Client: The target is a helix-turn-helix transcriptional regulator from a Candidatus Lokiarchaeota archaeon.

Its sequence is: METPKKLENMRKELEIISEKTRYKILLTLLASEKSLSFSRLREILPSIPENNLNYHLKILKENNFIKNEKRIGYKRSEPRSFYSLSKKSIDLFDNLGLTAVKEEFQALFKQMT

The starting nanobody is: QVQLQESGGGLVQPGGSLRLSCAASGDVSQIKYLGWYRQSPGKQRELVATINSAGGAFHVYSVKGRFTISRENAKNAWYLQMNSLKPEDTGVYYCHARLRDGSSSWGQGTQVTVSS

Computed backbone of the complex, before any changes:
Amino acid sequence: METPKKLENMRKELEIISEKTRYKILLTLLASEKSLSFSRLREILPSIPENNLNYHLKILKENNFIKNEKRIGYKRSEPRSFYSLSKKSIDLFDNLGLTAVKEEFQALFKQMT
Amino acid sequence: QVQLQESGGGLVQPGGSLRLSCAASGDVSQIKYLGWYRQSPGKQRELVATINSAGGAFHVYSVKGRFTISRENAKNAWYLQMNSLKPEDTGVYYCHARLRDGSSSWGQGTQVTVSS
């Protein structure tokens, strides 16, 4: 049985992920099934301005919906950020049926290719 | 197995309201979550809202604040209250249930038309 505080926390988290830009970011990471660099996210989501993308990635990271891994390439002086879904996000998506949205999206993508 | 029956669709003017119902029968205790999807002419079927067994509800941004998914456990019924309807909400609305064994059930669909 879910406690009242646990239900309130779930509602707060659902509010965070339901925002238009954050929903698009999360669905992109869910469908990719791997980590994506910041530049790759920009390529997939070109309608989102860079500062806006950074802003929403920060919110998602601060609330533990995504992980940010820093990687240093051979010829780069600064690390690159790579993003992936946290376990919390994957579990939440499964419990809400957002995994089924991934299946619909992936099936359509295969039909187009 | 679970069977889903939708009702409540119809023709309304912009700004109007409708309430869709989804009645479930069969092994209803096996339902992990239920969702409403819609398919507009010439477009792909898209998620509108979901609700899980714990009562956690998610609404896509385009309907947030206008649509509300809910459940009535005593009747094995789920609802989508649709307020402030717009022409772009026009489409066939489907009730979808995911069962604990990973299988899915879909309703037959109910037409919602928003036209002035």

Consultant: Every structure and binding outcome here is a computer prediction, not a measurement.

Client: How does the first candidate, Y33->S + F58->Y, compare with the start?

Consultant: It ranks far worse, so the start remains the reference. There, the nanobody's Y33 in CDR1 rests against target L96 and G97, while F58 in CDR2 sits among target L14, I17, S18, Y23, L96 and L98. Serine removes a ring and tyrosine brings a hydroxyl to a mostly nonpolar patch. Either could hurt, but the candidate has no reliable bound structure to inspect.

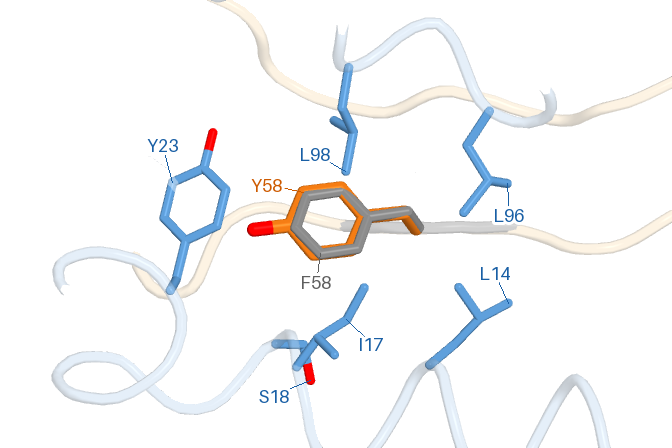
F58->Y is overlaid on the reference pose, with the old side chain gray, the new one orange, and target L14, I17, S18, Y23, L96 and L98 blue. Dashes in these pictures mark polar contacts in a single prediction; only those that persist from model to model count as bonds in the text.

Client: What about T50->Y + N52->T, both in CDR2?

Consultant: Computed binding goes down sharply. In the reference, T50 touches target L96 and hydrogen-bonds to its backbone, and N52 lies against target N95. A tyrosine may be too bulky so close to the target's main chain, though the candidate cannot be placed with confidence and neither change is tested alone.

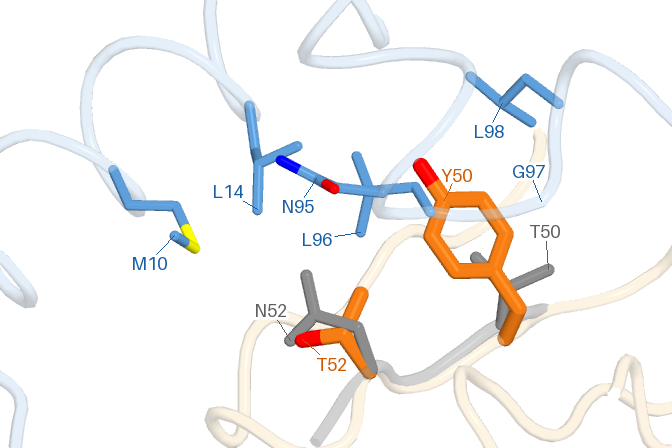
T50->Y + N52->T is laid onto the reference pose near target N95, L96 and G97.

Client: And G56->Y + F58->M + R98->K?

Consultant: The calculation strongly disfavors it. In the reference, G56 in CDR2 only grazes target M10, L14 and L96, and R98 in CDR3 has no steady partner. Trading the flat F58 ring for a flexible methionine may weaken a central contact, but the modelled arrangement is too uncertain to assign blame.

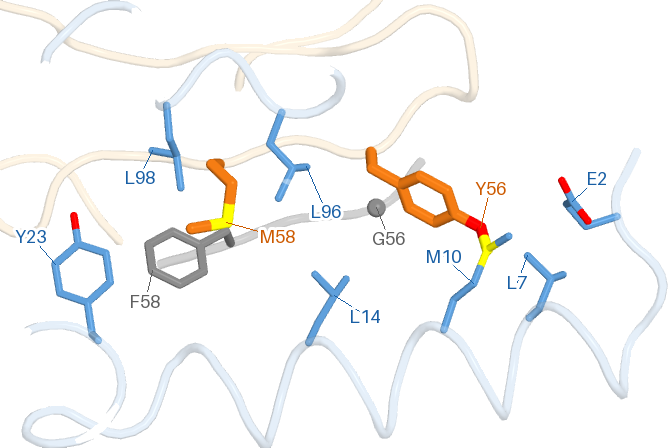
F58->M and G56->Y are shown with target residues including M10, L14, Y23 and L96.

Client: What does G56->I do?

Consultant: It ranks better and becomes the reference. Glycine has no side chain to offer, whereas isoleucine reaches M10 on a target helix, and that hydrophobic pairing plausibly explains the gain. The surroundings adjust too: framework Y37 meets target V101, while the nanobody's F58 loses contact with target L14.

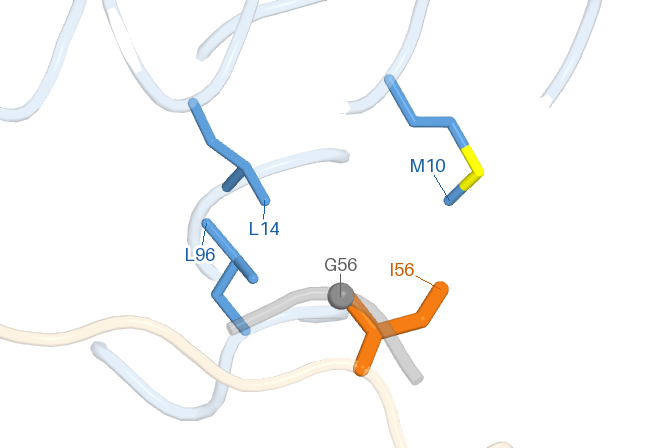
G56->I is shown beside target M10, L14 and L96.

Client: With I56 carried forward, how does Y33->H + N52->Y fare?

Consultant: It ranks far worse. The reference has Y33 against target G97, and N52 now hydrogen-bonds to both the backbone and side chain of target N95. A tyrosine is unlikely to reproduce the geometry of that small amide. With no trustworthy pose, however, I cannot clear the histidine either.

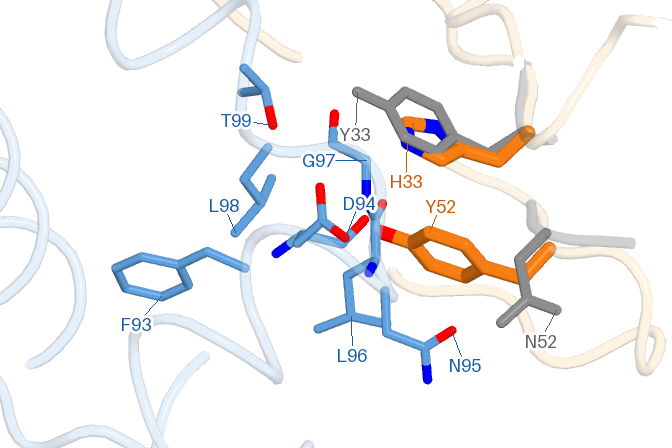
Y33->H + N52->Y is overlaid on the reference pose near target D94, N95, L96 and G97.

Client: What happens with T50->D + I56->V + F58->Y?

Consultant: Computed binding drops steeply, and no dependable complex emerges. Charged aspartate cannot donate a hydrogen bond as T50 may do to the backbone of target L96. Valine shortens the side chain that reaches target M10, and tyrosine again adds a hydroxyl near target I17 and Y23. Any of these could contribute.

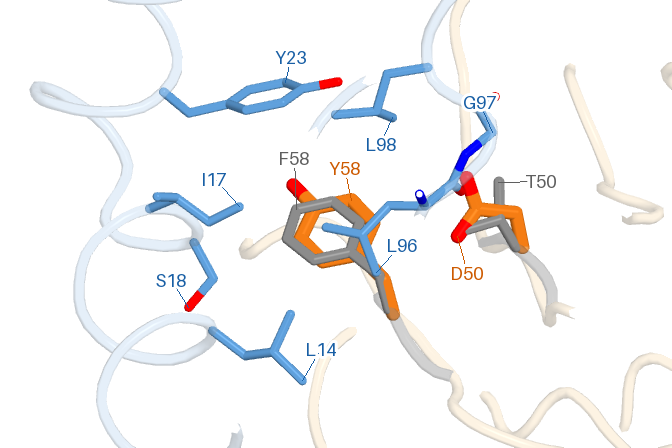
F58->Y and T50->D are placed on the reference pose with target I17, S18, Y23 and L96.

Client: How about T50->R + N52->Q?

Consultant: This is heavily disfavored by the calculation. The reference uses short polar side chains here to hydrogen-bond with target L96 and N95. Both replacements are longer and may not fit the same space, although the candidate's position on the target is unresolved.

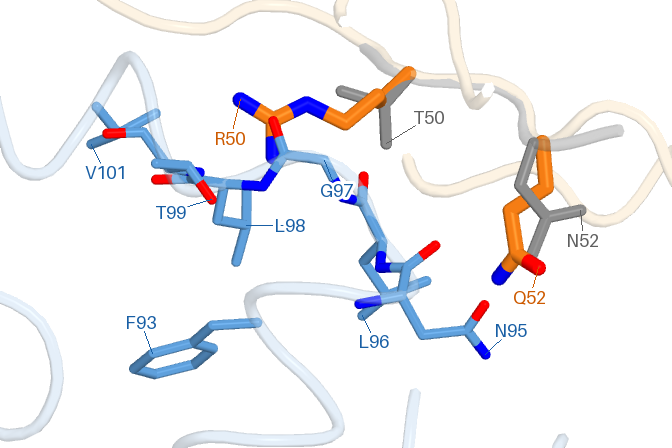
T50->R + N52->Q is superimposed on the reference pose near target N95, L96, G97 and L98.

Client: What of Y33->N + A54->Y + S103->I?

Consultant: Computed binding goes up, and all three changes join I56 in the reference. N33 keeps the contact with target G97 and adds a hydrogen bond to the backbone of target N95. An amide suits this spot, where a helix ends and main-chain groups tend to be available.

In CDR2, Y54 brushes target N95 where alanine had no steady contact, and position 103 in CDR3 has no lasting partner before or after. The nanobody's R98 moves its salt bridge from target E103 to D94, while N52 loses its bond to the backbone of target N95. N33 is a plausible contributor, but the gain belongs to the set.

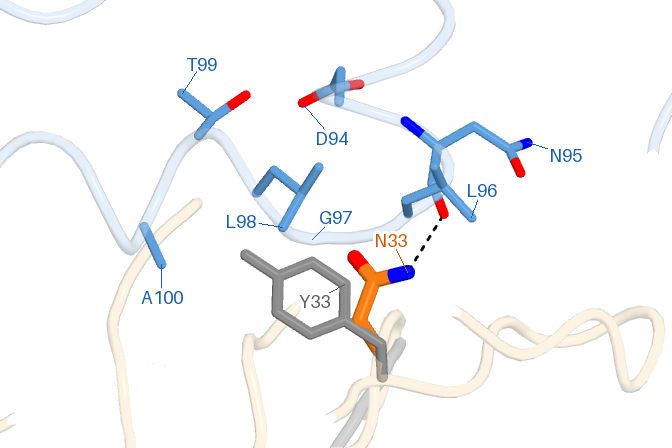
Y33->N is shown beside the target stretch from D94 to A100.

Client: And N33->Q?

Consultant: It ranks about the same, so N33 stays. The longer amide touches target L96 and bonds to its backbone instead of that of N95. Framework Y37 gains hydrogen bonds to the backbone of target L96 and G97, but the nanobody loses the K32 salt bridge to target D94, the T50 bond to target L96 and the L47 contact with target V101. These trades seem to cancel.

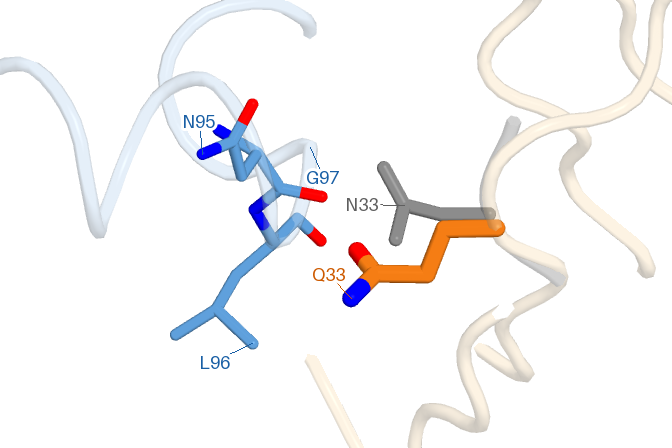
N33->Q is shown near target N95, L96 and G97, with the old binder laid onto the new pose.

Client: Where does K32->N + N33->Y + Y54->F land?

Consultant: It ranks worse. Asparagine gives up the salt bridge from K32 in CDR1 to target D94, and the nanobody's R98 loses its bridge to D94 too. Y33 touches target G97 without the backbone bond that N33 makes. F54 does settle against target E2 and L7, but that apparently cannot offset the lost polar contacts.

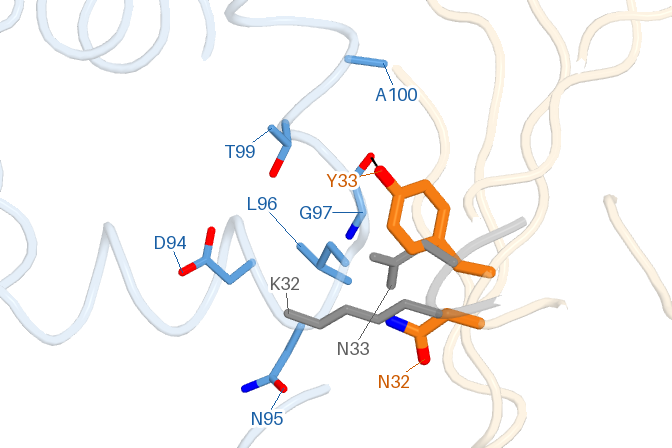
N33->Y and K32->N are shown with target D94, N95, L96 and G97.

Client: What does F58->Y do by itself?

Consultant: Computed binding goes down a long way, and the candidate finds no convincing pose. In the reference, F58 is surrounded by target L14, I17, S18, Y23 and L96. The only addition is a hydroxyl, so I infer that this pocket lacks either room or a hydrogen-bond partner for it. That could also account for the earlier losses involving Y58.

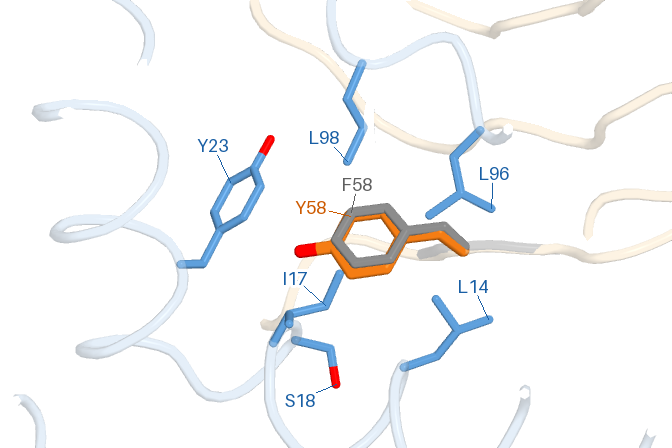
F58->Y is overlaid on the reference pose among target L14, I17, S18, Y23, L96 and L98.

Client: How does K32->R + N33->Y + I56->L compare?

Consultant: The calculation disfavors it. R32 keeps the salt bridge to target D94 and adds a bond to its backbone. L56 reaches target M10, R11, L14 and L96, where I56 touches L7 and M10. Yet Y33, lying against target L96 and G97, forfeits the backbone bond to target N95, and the nanobody's R98 again loses its bridge to target D94. Both candidates restoring Y33 share these losses, which may outweigh added contact elsewhere.

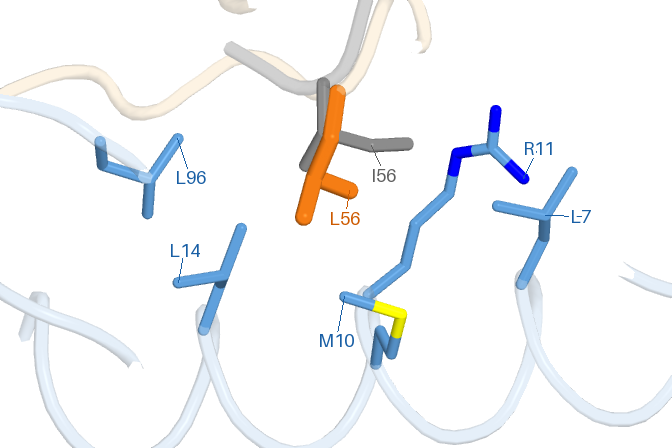
I56->L is shown with target L7, M10, R11, L14 and L96.

Client: And I56->W + R98->Y?

Consultant: That pair ranks worse. Despite its size, tryptophan keeps only target M10 and loses L7. Tyrosine at 98 touches target A100 but has no charge to pair with target D94. Either loss may be responsible.

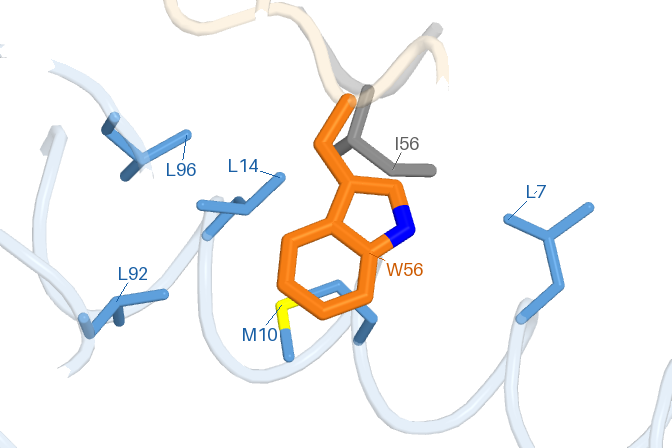
I56->W is shown among target L7, M10, L14, L92 and L96.

Client: What about Y54->W?

Consultant: Computed binding is essentially unchanged, and the reference keeps Y54. Tyrosine only skims target N95, while tryptophan lies against target L7, M10 and N95. The contacts do not explain why that broader coverage brings no gain.

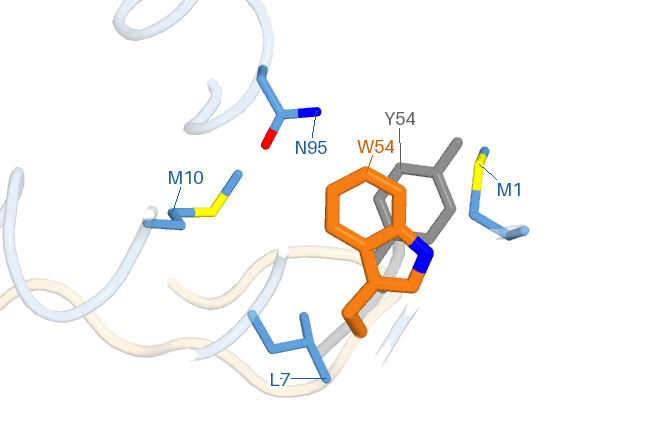
Y54->W is shown near target M1, L7, M10 and N95.

Client: How does K32->N + S104->N do?

Consultant: It is favored by the calculation and becomes the reference. N32 gives up the salt bridge to target D94 and only brushes N95, while N104 in CDR3 sits against target A100, which serine hardly reached. Framework Y37 gains hydrogen bonds to the backbone of target L96, G97 and L98. In exchange, the nanobody's N33 and L47 lose contact with target G97 and V101 respectively, and its R45 loses a salt bridge to target E104.

The backbone bonds may drive the gain, though neither change is isolated. K32 evidently can be spared here, perhaps because the nanobody's R98 still pairs with target D94, unlike in the earlier candidate carrying N32.

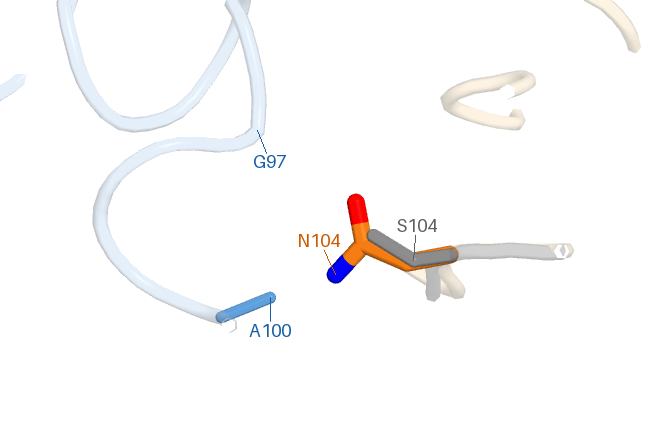
S104->N is shown by target G97 and A100, with the old binder laid onto the new pose.

Client: What about Q30->N?

Consultant: It ranks roughly level with the reference and is not kept. Neither amide at this CDR1 position holds a steady contact with the target, so shortening the side chain probably disturbs little.

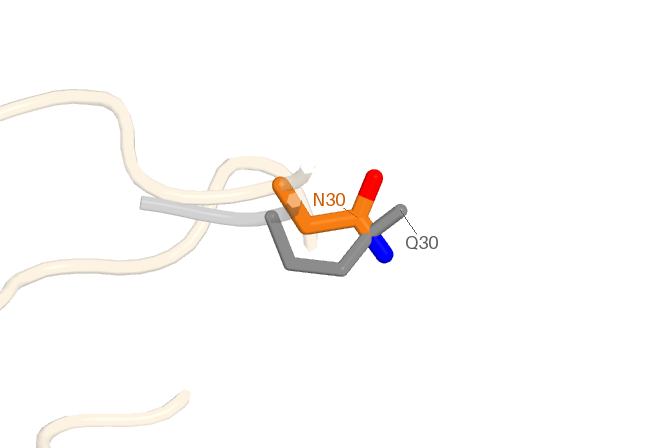
Q30->N is shown with no target residue close enough to draw.

Client: What comes of Y54->R + A57->R in CDR2?

Consultant: Computed binding goes down, so Y54 and A57 stay. In this reference, Y54 hydrogen-bonds to target E2 and leans on E2 and L7. Arginine forms a salt bridge with E2 but loses L7, and R57 grazes target L14 much as alanine does. A charge pair on a target loop may be a poor substitute for the ring's contacts, though R57 could carry its own cost.

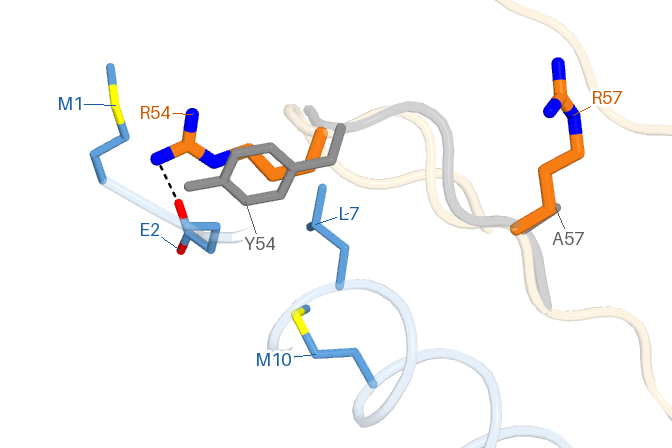
Y54->R + A57->R is shown with target M1, E2, L7 and M10.

Client: How does F58->Y fare on this reference?

Consultant: It ranks far worse, again without a credible bound arrangement. F58 here nestles among target L14, I17, S18 and Y23. The same result in a different background strengthens the inference that this pocket does not accommodate the hydroxyl.

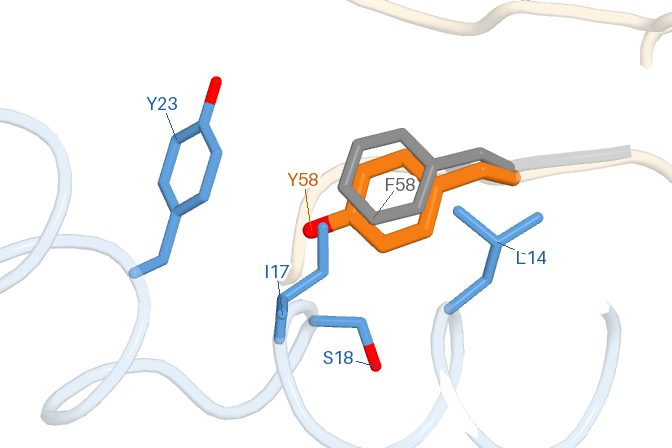
F58->Y is laid onto the reference pose beside target L14, I17, S18 and Y23.

Client: And V28->I + L99->F?

Consultant: Computed binding holds about steady, and the reference stands. Neither position 28 in CDR1 nor 99 in CDR3 engages the target consistently, before or after, so the added hydrophobic bulk appears to have nothing to meet.

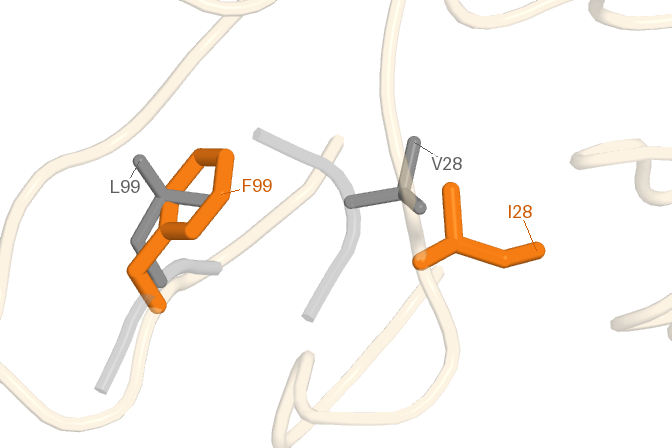
V28->I + L99->F is shown with no target residue near enough to draw.

Client: Which design is best overall?

Consultant: The one carrying K32->N + Y33->N + A54->Y + G56->I + S103->I + S104->N. It ranks far better than the start, and its interface is predicted with confidence.

Its sequence is: QVQLQESGGGLVQPGGSLRLSCAASGDVSQINNLGWYRQSPGKQRELVATINSYGIAFHVYSVKGRFTISRENAKNAWYLQMNSLKPEDTGVYYCHARLRDGINSWGQGTQVTVSS

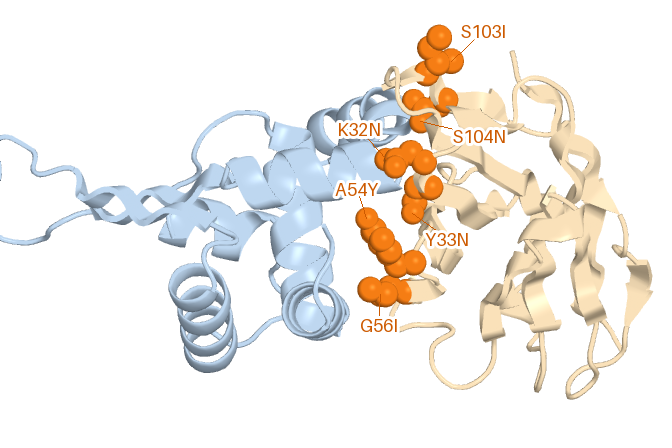
The whole final complex shows the target in pale blue and the nanobody in pale orange, with side chains that differ from the start as orange spheres.

Client: What does this target want from a binder?

Consultant: The predictions most clearly favor phenylalanine at nanobody position 58, against target L14, I17, S18 and Y23, and isoleucine at 56, against target L7, M10 and R11. An aromatic ring suits 54, where tyrosine and tryptophan rank alike.

Along target D94 to L98, they favor polar partners: an amide at 33 and Y37 for backbone hydrogen bonds, and arginine at 98 for target D94. N104 meets target A100. The framework carries much of the rest, with Q44, R45 and W106 on the target helix spanning V101 to L108, V60 and Y61 on target Y23, and K64 paired with target E15.

Above all, the predictions argue against tyrosine at 58. More tentatively, since these changes only come in combinations, they disfavor replacing the short polar T50 and N52, putting large rings at 56, restoring tyrosine at 33 and giving up R98.